A nanobody against an OmpA-like domain

The starting design is a nanobody modelled against an OmpA-like domain-containing protein from Pseudobdellovibrionaceae, lying across a helix and the loops beside it.

Target: MKMFTPVLVALAFAVSAHAWTTTQDAADRLGASQVKEVSFDKNSDKLSDAQKAEIRMAIQEAAQKGKIDEVKVLAWSDKEYPSENGKQTKAEVGLAKNRIKYLKSFLKEELKVKSIDTHNMAERPNSLEKMFNTSDAKVKNTTEASGAAPTAGNTGLFDLKAQASKGVVMVFLKR

Starting nanobody: EVQLVESGGGLVQAGGSLRLSCVASGITLSDSMLAWYRQPPGNERDWVATILGKGTSYADSVKGRFTVSRDNAKNTLYLQMNSLEPEDTATYYCWDYNDDIWGQGTLVTVSS

Computed backbone of the complex, before any changes:
């Protein structure tokens, strides 16, 4: 009867307090109200109904807090974010582009999102984007710095979180 | 002018069912995110259910008992409430996110 439930509860809280995702960290640094990461099957640009339902929930949760300003969409090919001088093939860049097109169409046509900004994670920002600090450069640089876009050759902490074949949807509210 | 009008509330015994309606005028509901909220006596307004596009979402407390739906031809949002419990007693409101418009509410009372 007199047992040690408080110890188990304290241990569970401590574990929860230290657990988060690099994708959530990237979204927080960019100022997103809601974020959802989804996985694509290799060579596919389609999502399951369950994954679409999670994106719908993210839109709904943001809408309960305020007026949606824009949604940012990131999509990878089946390879990790390229290193500084790396390039992916036209086919890999095209796969990421098709994943973006799928996500954008779903957000616009079914979820009625009016403002959508897209980021192809098969490509690094070019020199002009870096020079003008475009939205694409800011998103890609922040996502890499947060560990949500590790490269294939990166070792250490971010290797355990290296990801490809994914999409990220970030929802921003009007101030 | 945009207006939402709820109806279908009333007194029902625990275990019973009710269907609420929310009729819209001045807007087309098919393009909106629509939700039901409820306000129990003396409490804040709580989210109940949402319909957005082809999908629906529910608060954990009503999942499996309540169903939200939309009839685009009638420009009407519905909430089917089954297996009602006394804690479901509240004024129920529909909400159109796109226009930020609320209805006036319909009272549901669930007795013992």
């Amino acid at each position: 009867m007199k047992m040690f439930t408080p110890v188990l509860v304290a241990l569970a809280f401590a574990v929860s307090a230290h657990a988060w995702t690099t994708t959530q960290d990237a979204a927080d640094r960019l100022g997103a109200s809601q974020v959802k990461e989804v996985s694509f099957d290799k060579n596919s640009d389609k999502l399951s109904d369950a994954q679409k339902a999670e994106i719908r929930m993210a839109i709904q949760e943001a809408a309960q807090k305020g007026k949606i300003d824009e949604v940012k969409v990131l999509a990878w090919s089946d390879k990790e974010y390229p290193s500084e001088n790396g390039k992916q093939t036209k086919a890999e860049v095209g796969l990421a582009k098709n994943r973006i097109k799928y996500l954008k169409s779903f957000l616009k046509e079914e979820l009625k999102v009016k403002s959508i900004d897209t980021h192809n994670m098969a490509e690094r920002p070019n020199s002009l984007e870096k020079m003008f600090n475009t939205s694409d450069a800011k998103v890609k640089n922040t996502t890499e710095a947060s560990g949500a876009a590790p490269t294939a050759g990166n070792t250490g902490l971010f290797d355990l979180k290296a990801q490809a074949s994914k999409g990220v949807v970030m929802v921003f509210l009007k101030r | 002018e945009v207006q939402l009008v709820e109806s279908g509330g009333g007194l029902v015994q625990a275990g019973g069912s009710l269907r609420l309606s929310c009729v819209a005028s001045g807007i087309t509901l098919s393009d909106s995110m629509l939700a039901w909220y409820r306000q129990p006596p003396g409490n804040e307004r709580d989210w109940v259910a949402t319909i957005l596009g082809k999908g629906t979402s529910y608060a954990d407390s009503v999942k499996g008992r309540f169903t939200v739906s939309r009839d685009n031809a009638k420009n009407t949002l519905y909430l089917q409430m089954n297996s009602l419990e006394p804690e479901d007693t509240a004024t129920y409101y529909c909400w159109d996110y796109n226009d930020d418009i609320w209805g006036q509410g319909t009272l549901v009372t669930v007795s013992s």

Nothing here is measured: the structures are predictions, and each effect on binding is judged from a computed interface. Residues are numbered sequentially along each chain, without an antibody numbering scheme.

The binder's Met33, Trp47, Thr50, Leu52 and Ser57 cover the target helix from Arg56 to Gln64. Its Asp31 forms a salt bridge with target Lys112, while Tyr97, Asn98 and Asp100 in CDR3 meet the target loop around Lys67. Every edit is made in the binder.

1. Problem: What follows from L52F/Y97G/D100E, in CDR2 and CDR3? Solution: The variant is predicted to bind far worse than the start. Leu52 lies against target Arg56, Ile59 and Leu111, and Tyr97 hydrogen-bonds to the target's Lys67 and Ile68. Glycine removes the ring and may loosen CDR3, but the variant has no reliable placement, and no edit can be singled out.

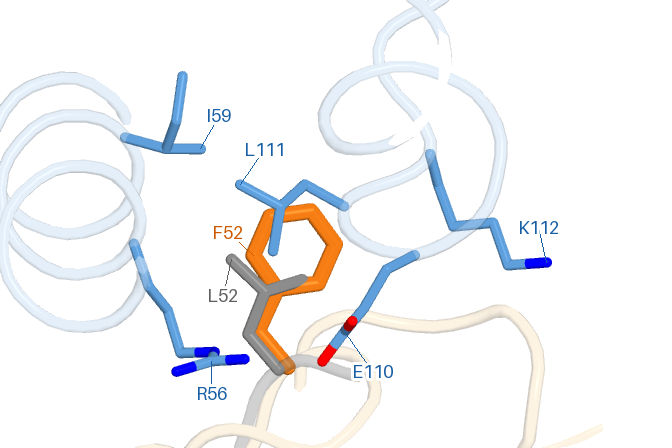
L52F overlaid on the earlier pose near target Arg56, Ile59 and Leu111, with the old side chain gray, the new orange and target residues blue. Throughout, dashed lines are the polar contacts of just the one model drawn; the text goes by what most predictions agree on, which may be fewer bonds.

2. Problem: What does N98W do in CDR3? Solution: It is predicted to improve binding and becomes the running best. Asn98 offers only a backbone hydrogen bond to target Lys67. Tryptophan spreads over target Ile68, Lys112, Val113 and Lys114 and bonds to the Leu111 backbone. Its broad ring probably suits this surface of aliphatic side chains and lysine stems. The binder's Asp100 also gains a salt bridge to Lys67.

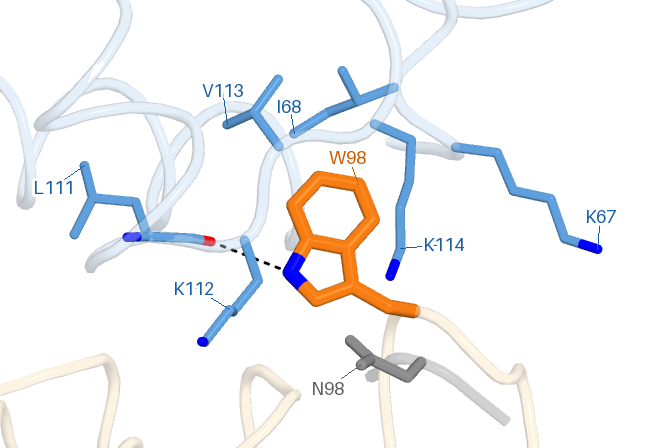
N98W with target Ile68 and Leu111 through Lys114.

3. Problem: How does CDR3 take Y97M/D100K? Solution: The pair is far inferior by the score. Met97 touches target Ala63 and Gln64 but cannot replace the tyrosine's hydrogen bonds to the Gly66 and Ile68 backbone. Lys100 finds new backbone bonds, yet puts a positive charge beside target Lys67 in place of a salt bridge. Trp98 also loses its bond to target Leu111.

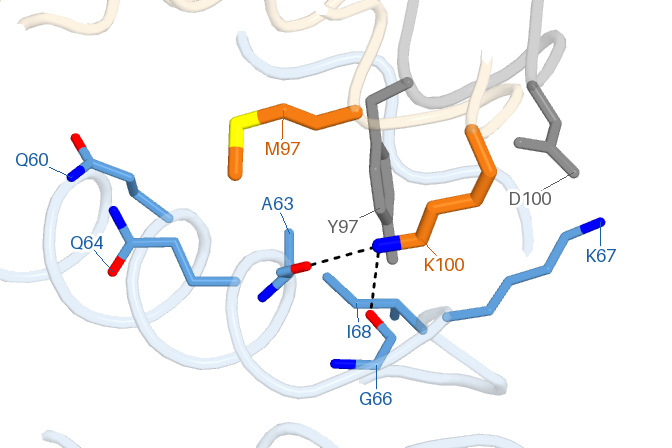
Y97M/D100K with target Ala63, Gly66, Lys67 and Ile68.

4. Problem: What about S32D/D100L, in CDR1 and CDR3? Solution: These edits are predicted to impair binding severely. Ser32 only grazes target Lys112, whereas Asp100 pairs with target Lys67, which uncharged leucine cannot do. That loss may matter, though the model settles on no dependable pose.

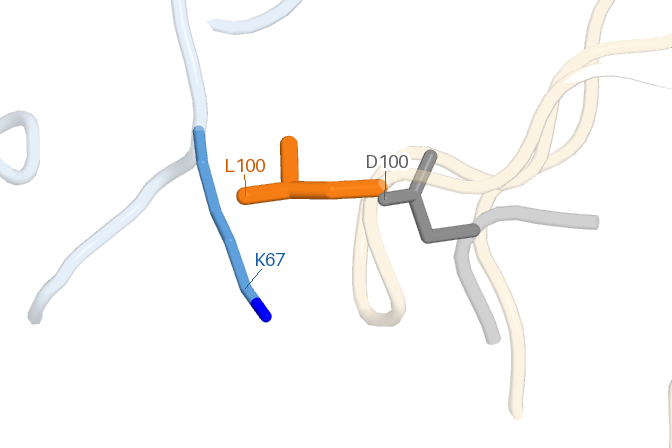
D100L beside target Lys67.

5. Problem: Where does G55S/Y97N, in CDR2 and CDR3, lead? Solution: This design is predicted to bind better, and both edits carry forward. Gly55 scarcely reaches the target, while the Ser55 hydroxyl bonds to its Gln60. Asn97 gives up the ring's packing but keeps hydrogen bonds to the target's Gly66 and Ile68 backbone and adds one to Lys67. Polar pairing may matter more here than bulk, although the credit is shared.

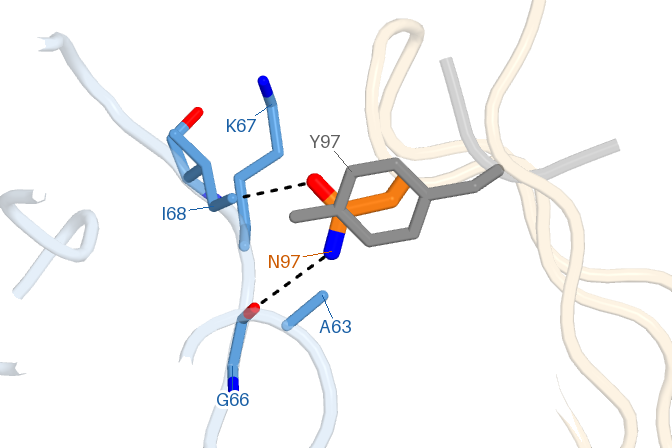
Y97N with target Gly66, Lys67 and Ile68.

6. Problem: What does L52F do alone? Solution: Predicted binding is about the same, so leucine stays. Leu52 now rests on target Gln60 and Leu111. Phenylalanine also reaches Arg56 and Ile59, while binder Tyr37 loses a hydrogen bond to target Ala63. The site apparently accepts a larger hydrophobe without rewarding it.

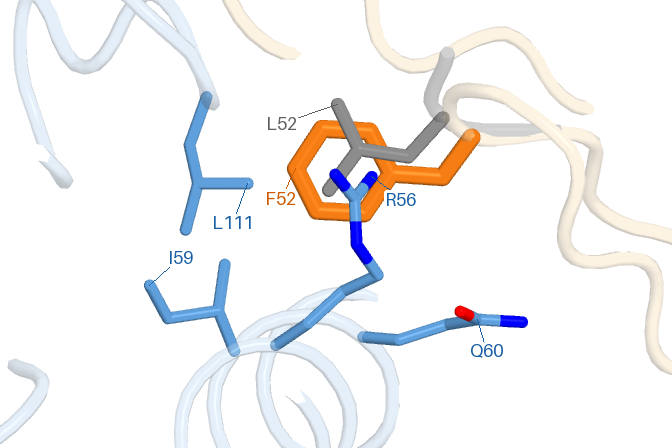
L52F with target Arg56, Ile59, Gln60 and Leu111.

7. Problem: How does L52I/W98Y/D100E compare? Solution: It is inferior by the score. Ile52 keeps leucine's contacts, and Glu100 preserves the salt bridge that Asp100 now makes with target Lys174. Tyr98, however, loses tryptophan's hold on target Ile59, Ile68, Leu111, Lys112 and Val113. The smaller ring is the likeliest cause, though it is not tested alone.

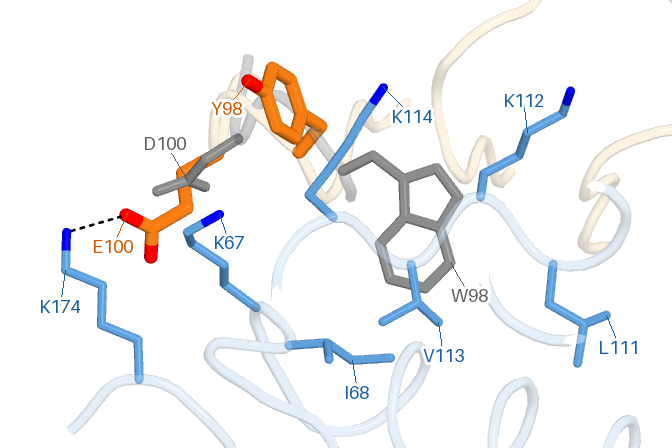
W98Y/D100E with target Lys67, Ile68, Leu111 through Lys114, and Lys174.

8. Problem: What comes of S55M/D100T, in CDR2 and CDR3? Solution: The design is predicted to bind much worse. The edits remove the hydroxyl that bonds to target Gln60 and the charge that pairs with target Lys174. Both losses could contribute, but the resulting pose is too uncertain to interpret.

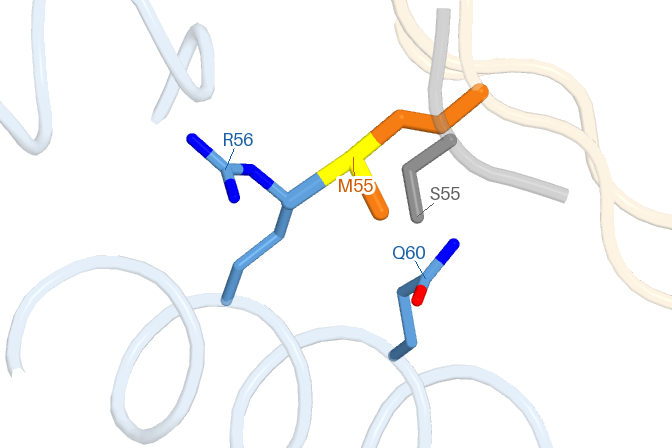
S55M near target Arg56 and Gln60.

9. Problem: And D31E/S55M, in CDR1 and CDR2? Solution: This pair is predicted to impair binding. Glu31 touches target Lys112 just as aspartate does. Met55 leans on target Arg56 and bonds to Gln60 only through backbone, which suggests that added nonpolar contact does not make up for the hydroxyl.

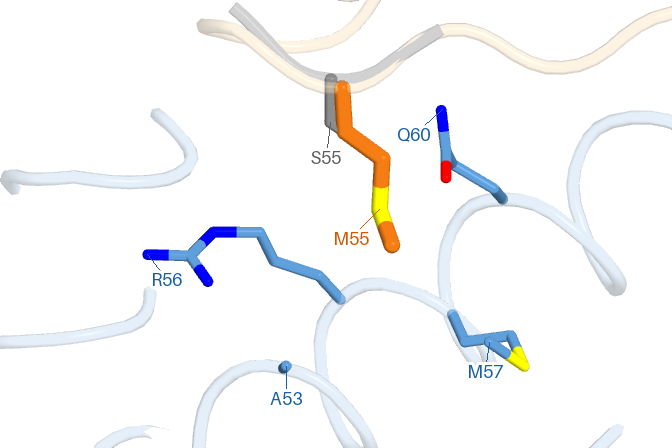
S55M with target Arg56, Met57 and Gln60.

10. Problem: What is the effect of T50S/W95D, in CDR2 and CDR3? Solution: The result is far inferior by the score. Thr50 only brushes target Gln60, while Trp95 lies against target Gly66 and Lys67. Aspartate may put a charge in a partly buried spot, but without a trustworthy pose this is conjecture.

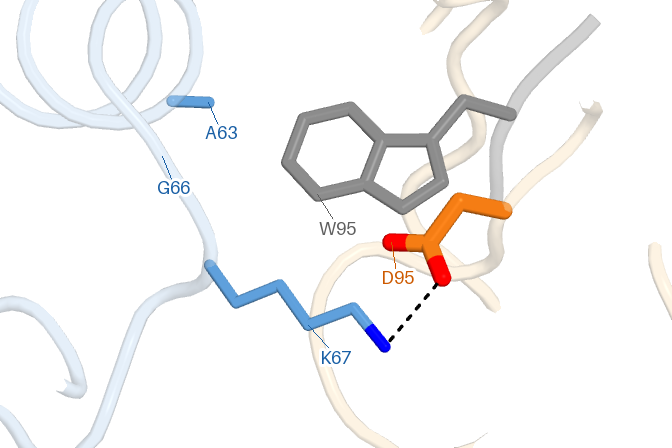
W95D near target Ala63, Gly66 and Lys67.

11. Problem: Does M33L matter in CDR1? Solution: Predicted binding hardly changes, and methionine is retained. Met33 touches target Ile59, Gln60 and Ala63, and the shorter leucine only Ala63. Binder Leu52 picks up the Ile59 contact, perhaps compensating.

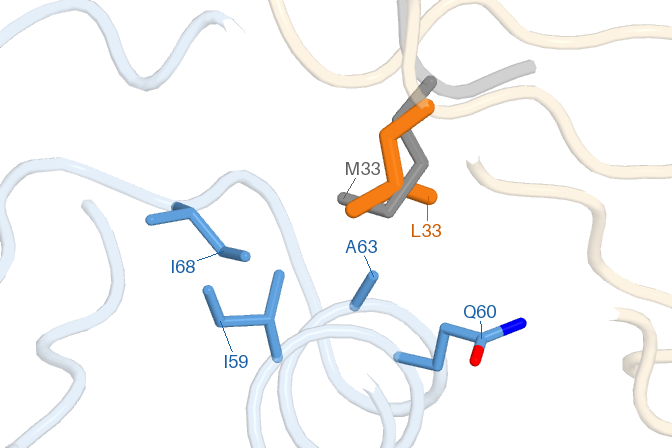
M33L with target Ile59, Gln60 and Ala63.

12. Problem: What does S30R bring to CDR1? Solution: It is level with the running best by the score and is not kept. Neither serine nor arginine makes lasting contact with the target, so the new charge seems to have nothing to act on.

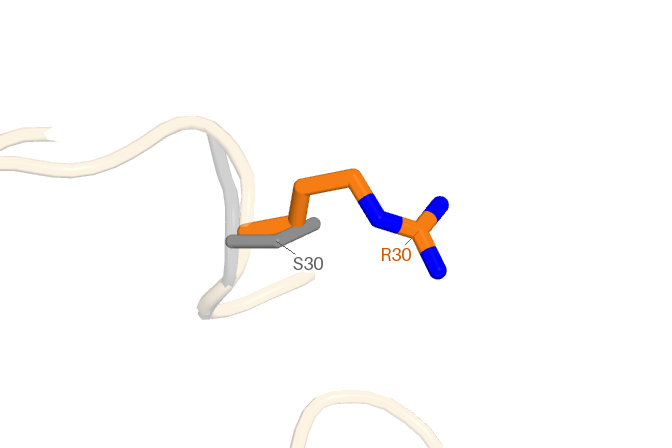
S30R, with no target residue close enough to draw.

13. Problem: How does S55I fare in CDR2? Solution: It is predicted to bind worse. Like methionine, isoleucine rests against target Arg56 and keeps only a backbone bond to Gln60. Because this edit stands alone, it gives the clearest evidence that the position prefers serine to a bulky hydrophobe.

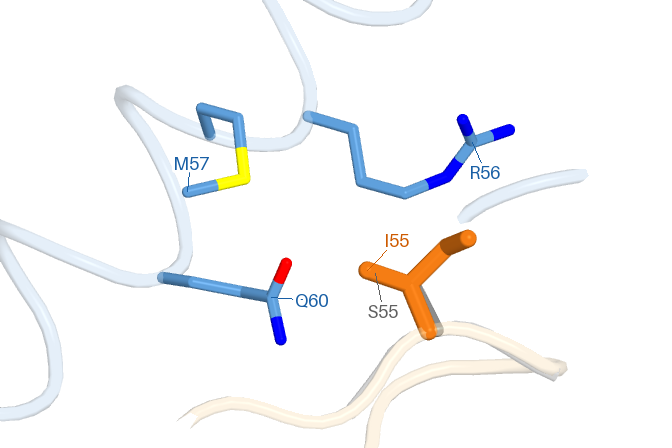
S55I with target Arg56, Met57 and Gln60.

14. Problem: What happens with D31S/T50Y/T56P, in CDR1 and CDR2? Solution: Together they are predicted to impair binding greatly. Ser31 still touches target Lys112, Tyr50 gains bonds to the target's Ala63 and Gln64 backbone, and Pro56 makes no stable contact. Meanwhile Ser55 loses its bond to target Gln60, and Asp100 its bridge to target Lys174. The larger ring or the rigid proline may shift CDR2.

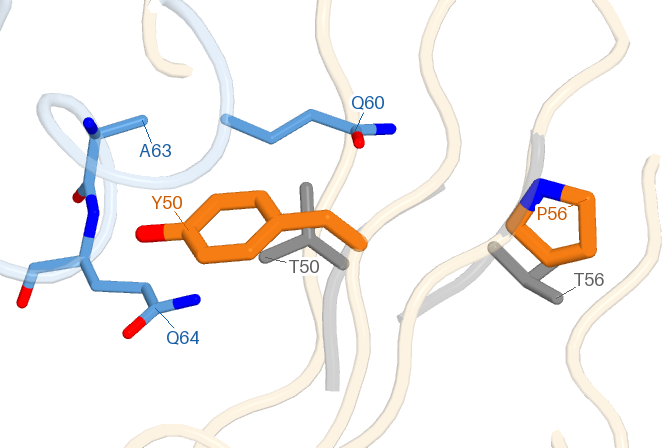
T50Y/T56P with target Gln60, Ala63 and Gln64.

15. Problem: How does W95Q play out in CDR3? Solution: Predicted binding is essentially unchanged, so tryptophan remains. Glutamine gives up the contacts with target Gly66 and Lys67, while binder Asn97 settles against Lys67. The ring appears dispensable, so its loss alone probably does not explain step 10.

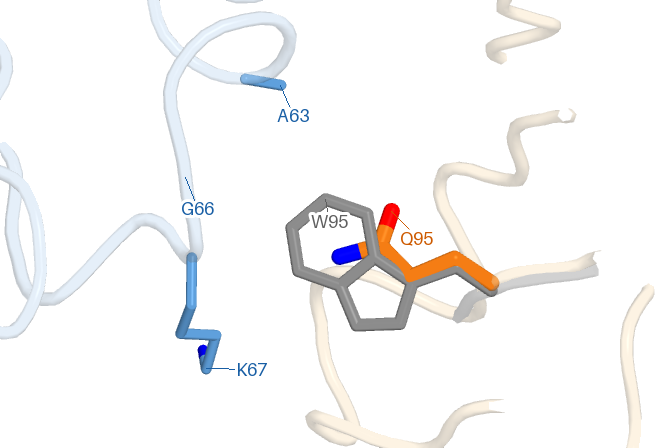
W95Q near target Ala63, Gly66 and Lys67.

16. Problem: What do L29V/G53Q/S57T do in CDR1 and CDR2? Solution: The trio is superior by the score and becomes the running best. Position 29 stays clear of the target. Gln53 reaches where glycine cannot, hydrogen-bonding to target Arg56 and touching Leu111, while Thr57 meets target Met57. These additions plausibly outweigh the loss of Asp100's bridge to target Lys174 and Trp98's contact with target Ile59, though no edit is isolated.

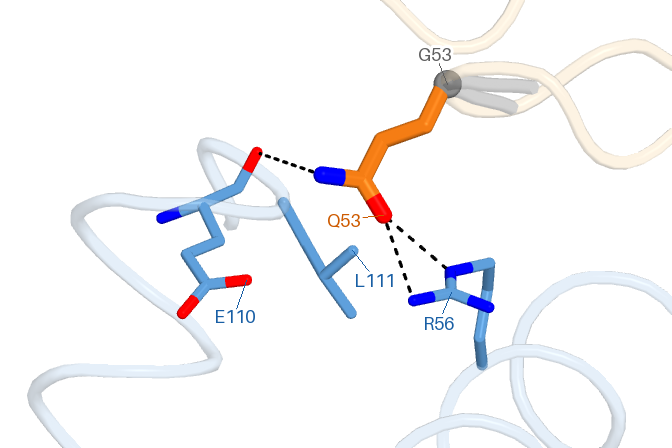
G53Q, with the old binder overlaid on the new pose, near target Arg56, Glu110 and Leu111.

17. Problem: What follows from S55Q/N97F/W98Y, in CDR2 and CDR3? Solution: The variant is predicted to bind far worse and has no credible pose. It replaces the serine bonded to target Gln60, the asparagine bonded to the Gly66 and Ile68 backbone, and the tryptophan covering Lys112 through Lys114. Phenylalanine has no side-chain hydrogen-bonding group, but any of these edits could contribute.

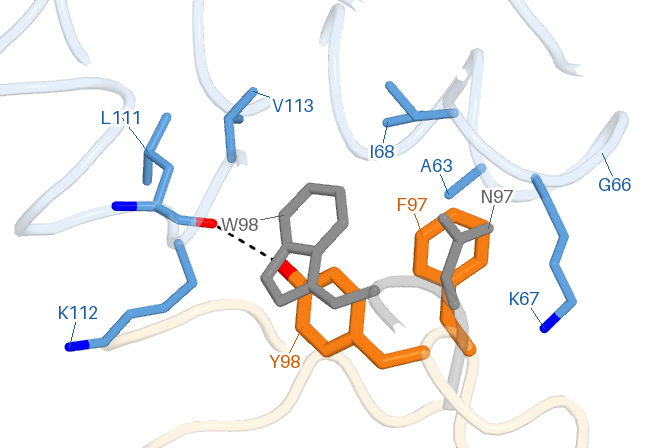
W98Y/N97F near target Gly66 through Ile68 and Leu111 through Val113.

18. Problem: What does I51L change in CDR2? Solution: By the score it makes no real difference, and isoleucine stays. Both isomers merely skim target Gln60, and the new Gln60 contacts from binder Thr50 and Thr57 bring no evident gain.

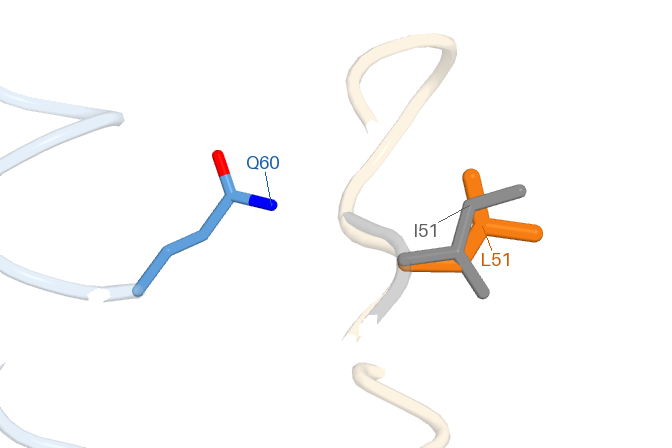
I51L beside target Gln60.

The best design overall comes from step 16 and carries L29V/G53Q/G55S/S57T/Y97N/N98W. It is predicted to bind far better than the start, and its interface is modelled with confidence.

Final nanobody: EVQLVESGGGLVQAGGSLRLSCVASGITVSDSMLAWYRQPPGNERDWVATILQKSTTYADSVKGRFTVSRDNAKNTLYLQMNSLEPEDTATYYCWDNWDDIWGQGTLVTVSS

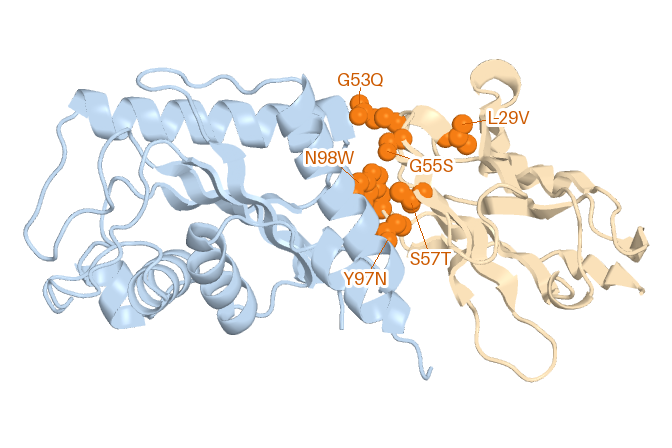
The final complex, with the target pale blue, the binder pale orange and the changed side chains as orange spheres.

What does this target want from a binder? The predictions favor tryptophan at binder position 98, covering target Ile68 and Lys112 through Lys114, and a hydrogen-bonding side chain such as asparagine at 97, facing the target's Gly66 to Ile68 backbone. Along the helix they favor serine at 55 for target Gln60, with hydrophobes at 33 and 52. Gln53 and Thr57 extend that contact, though their support comes only as a group.

Acidic residues suit the target's lysines: binder Asp99 pairs with Lys114 in the final model, and Asp100 lies against Lys67. Every variant that changes Asp100 is inferior by the score, but always alongside other edits. The predictions argue against bulky hydrophobes at 55 and, less directly, against a smaller ring at 98 or a nonpolar residue at 97. The single edits tried at 30, 33, 51, 52 and 95 are tolerated without predicted gain.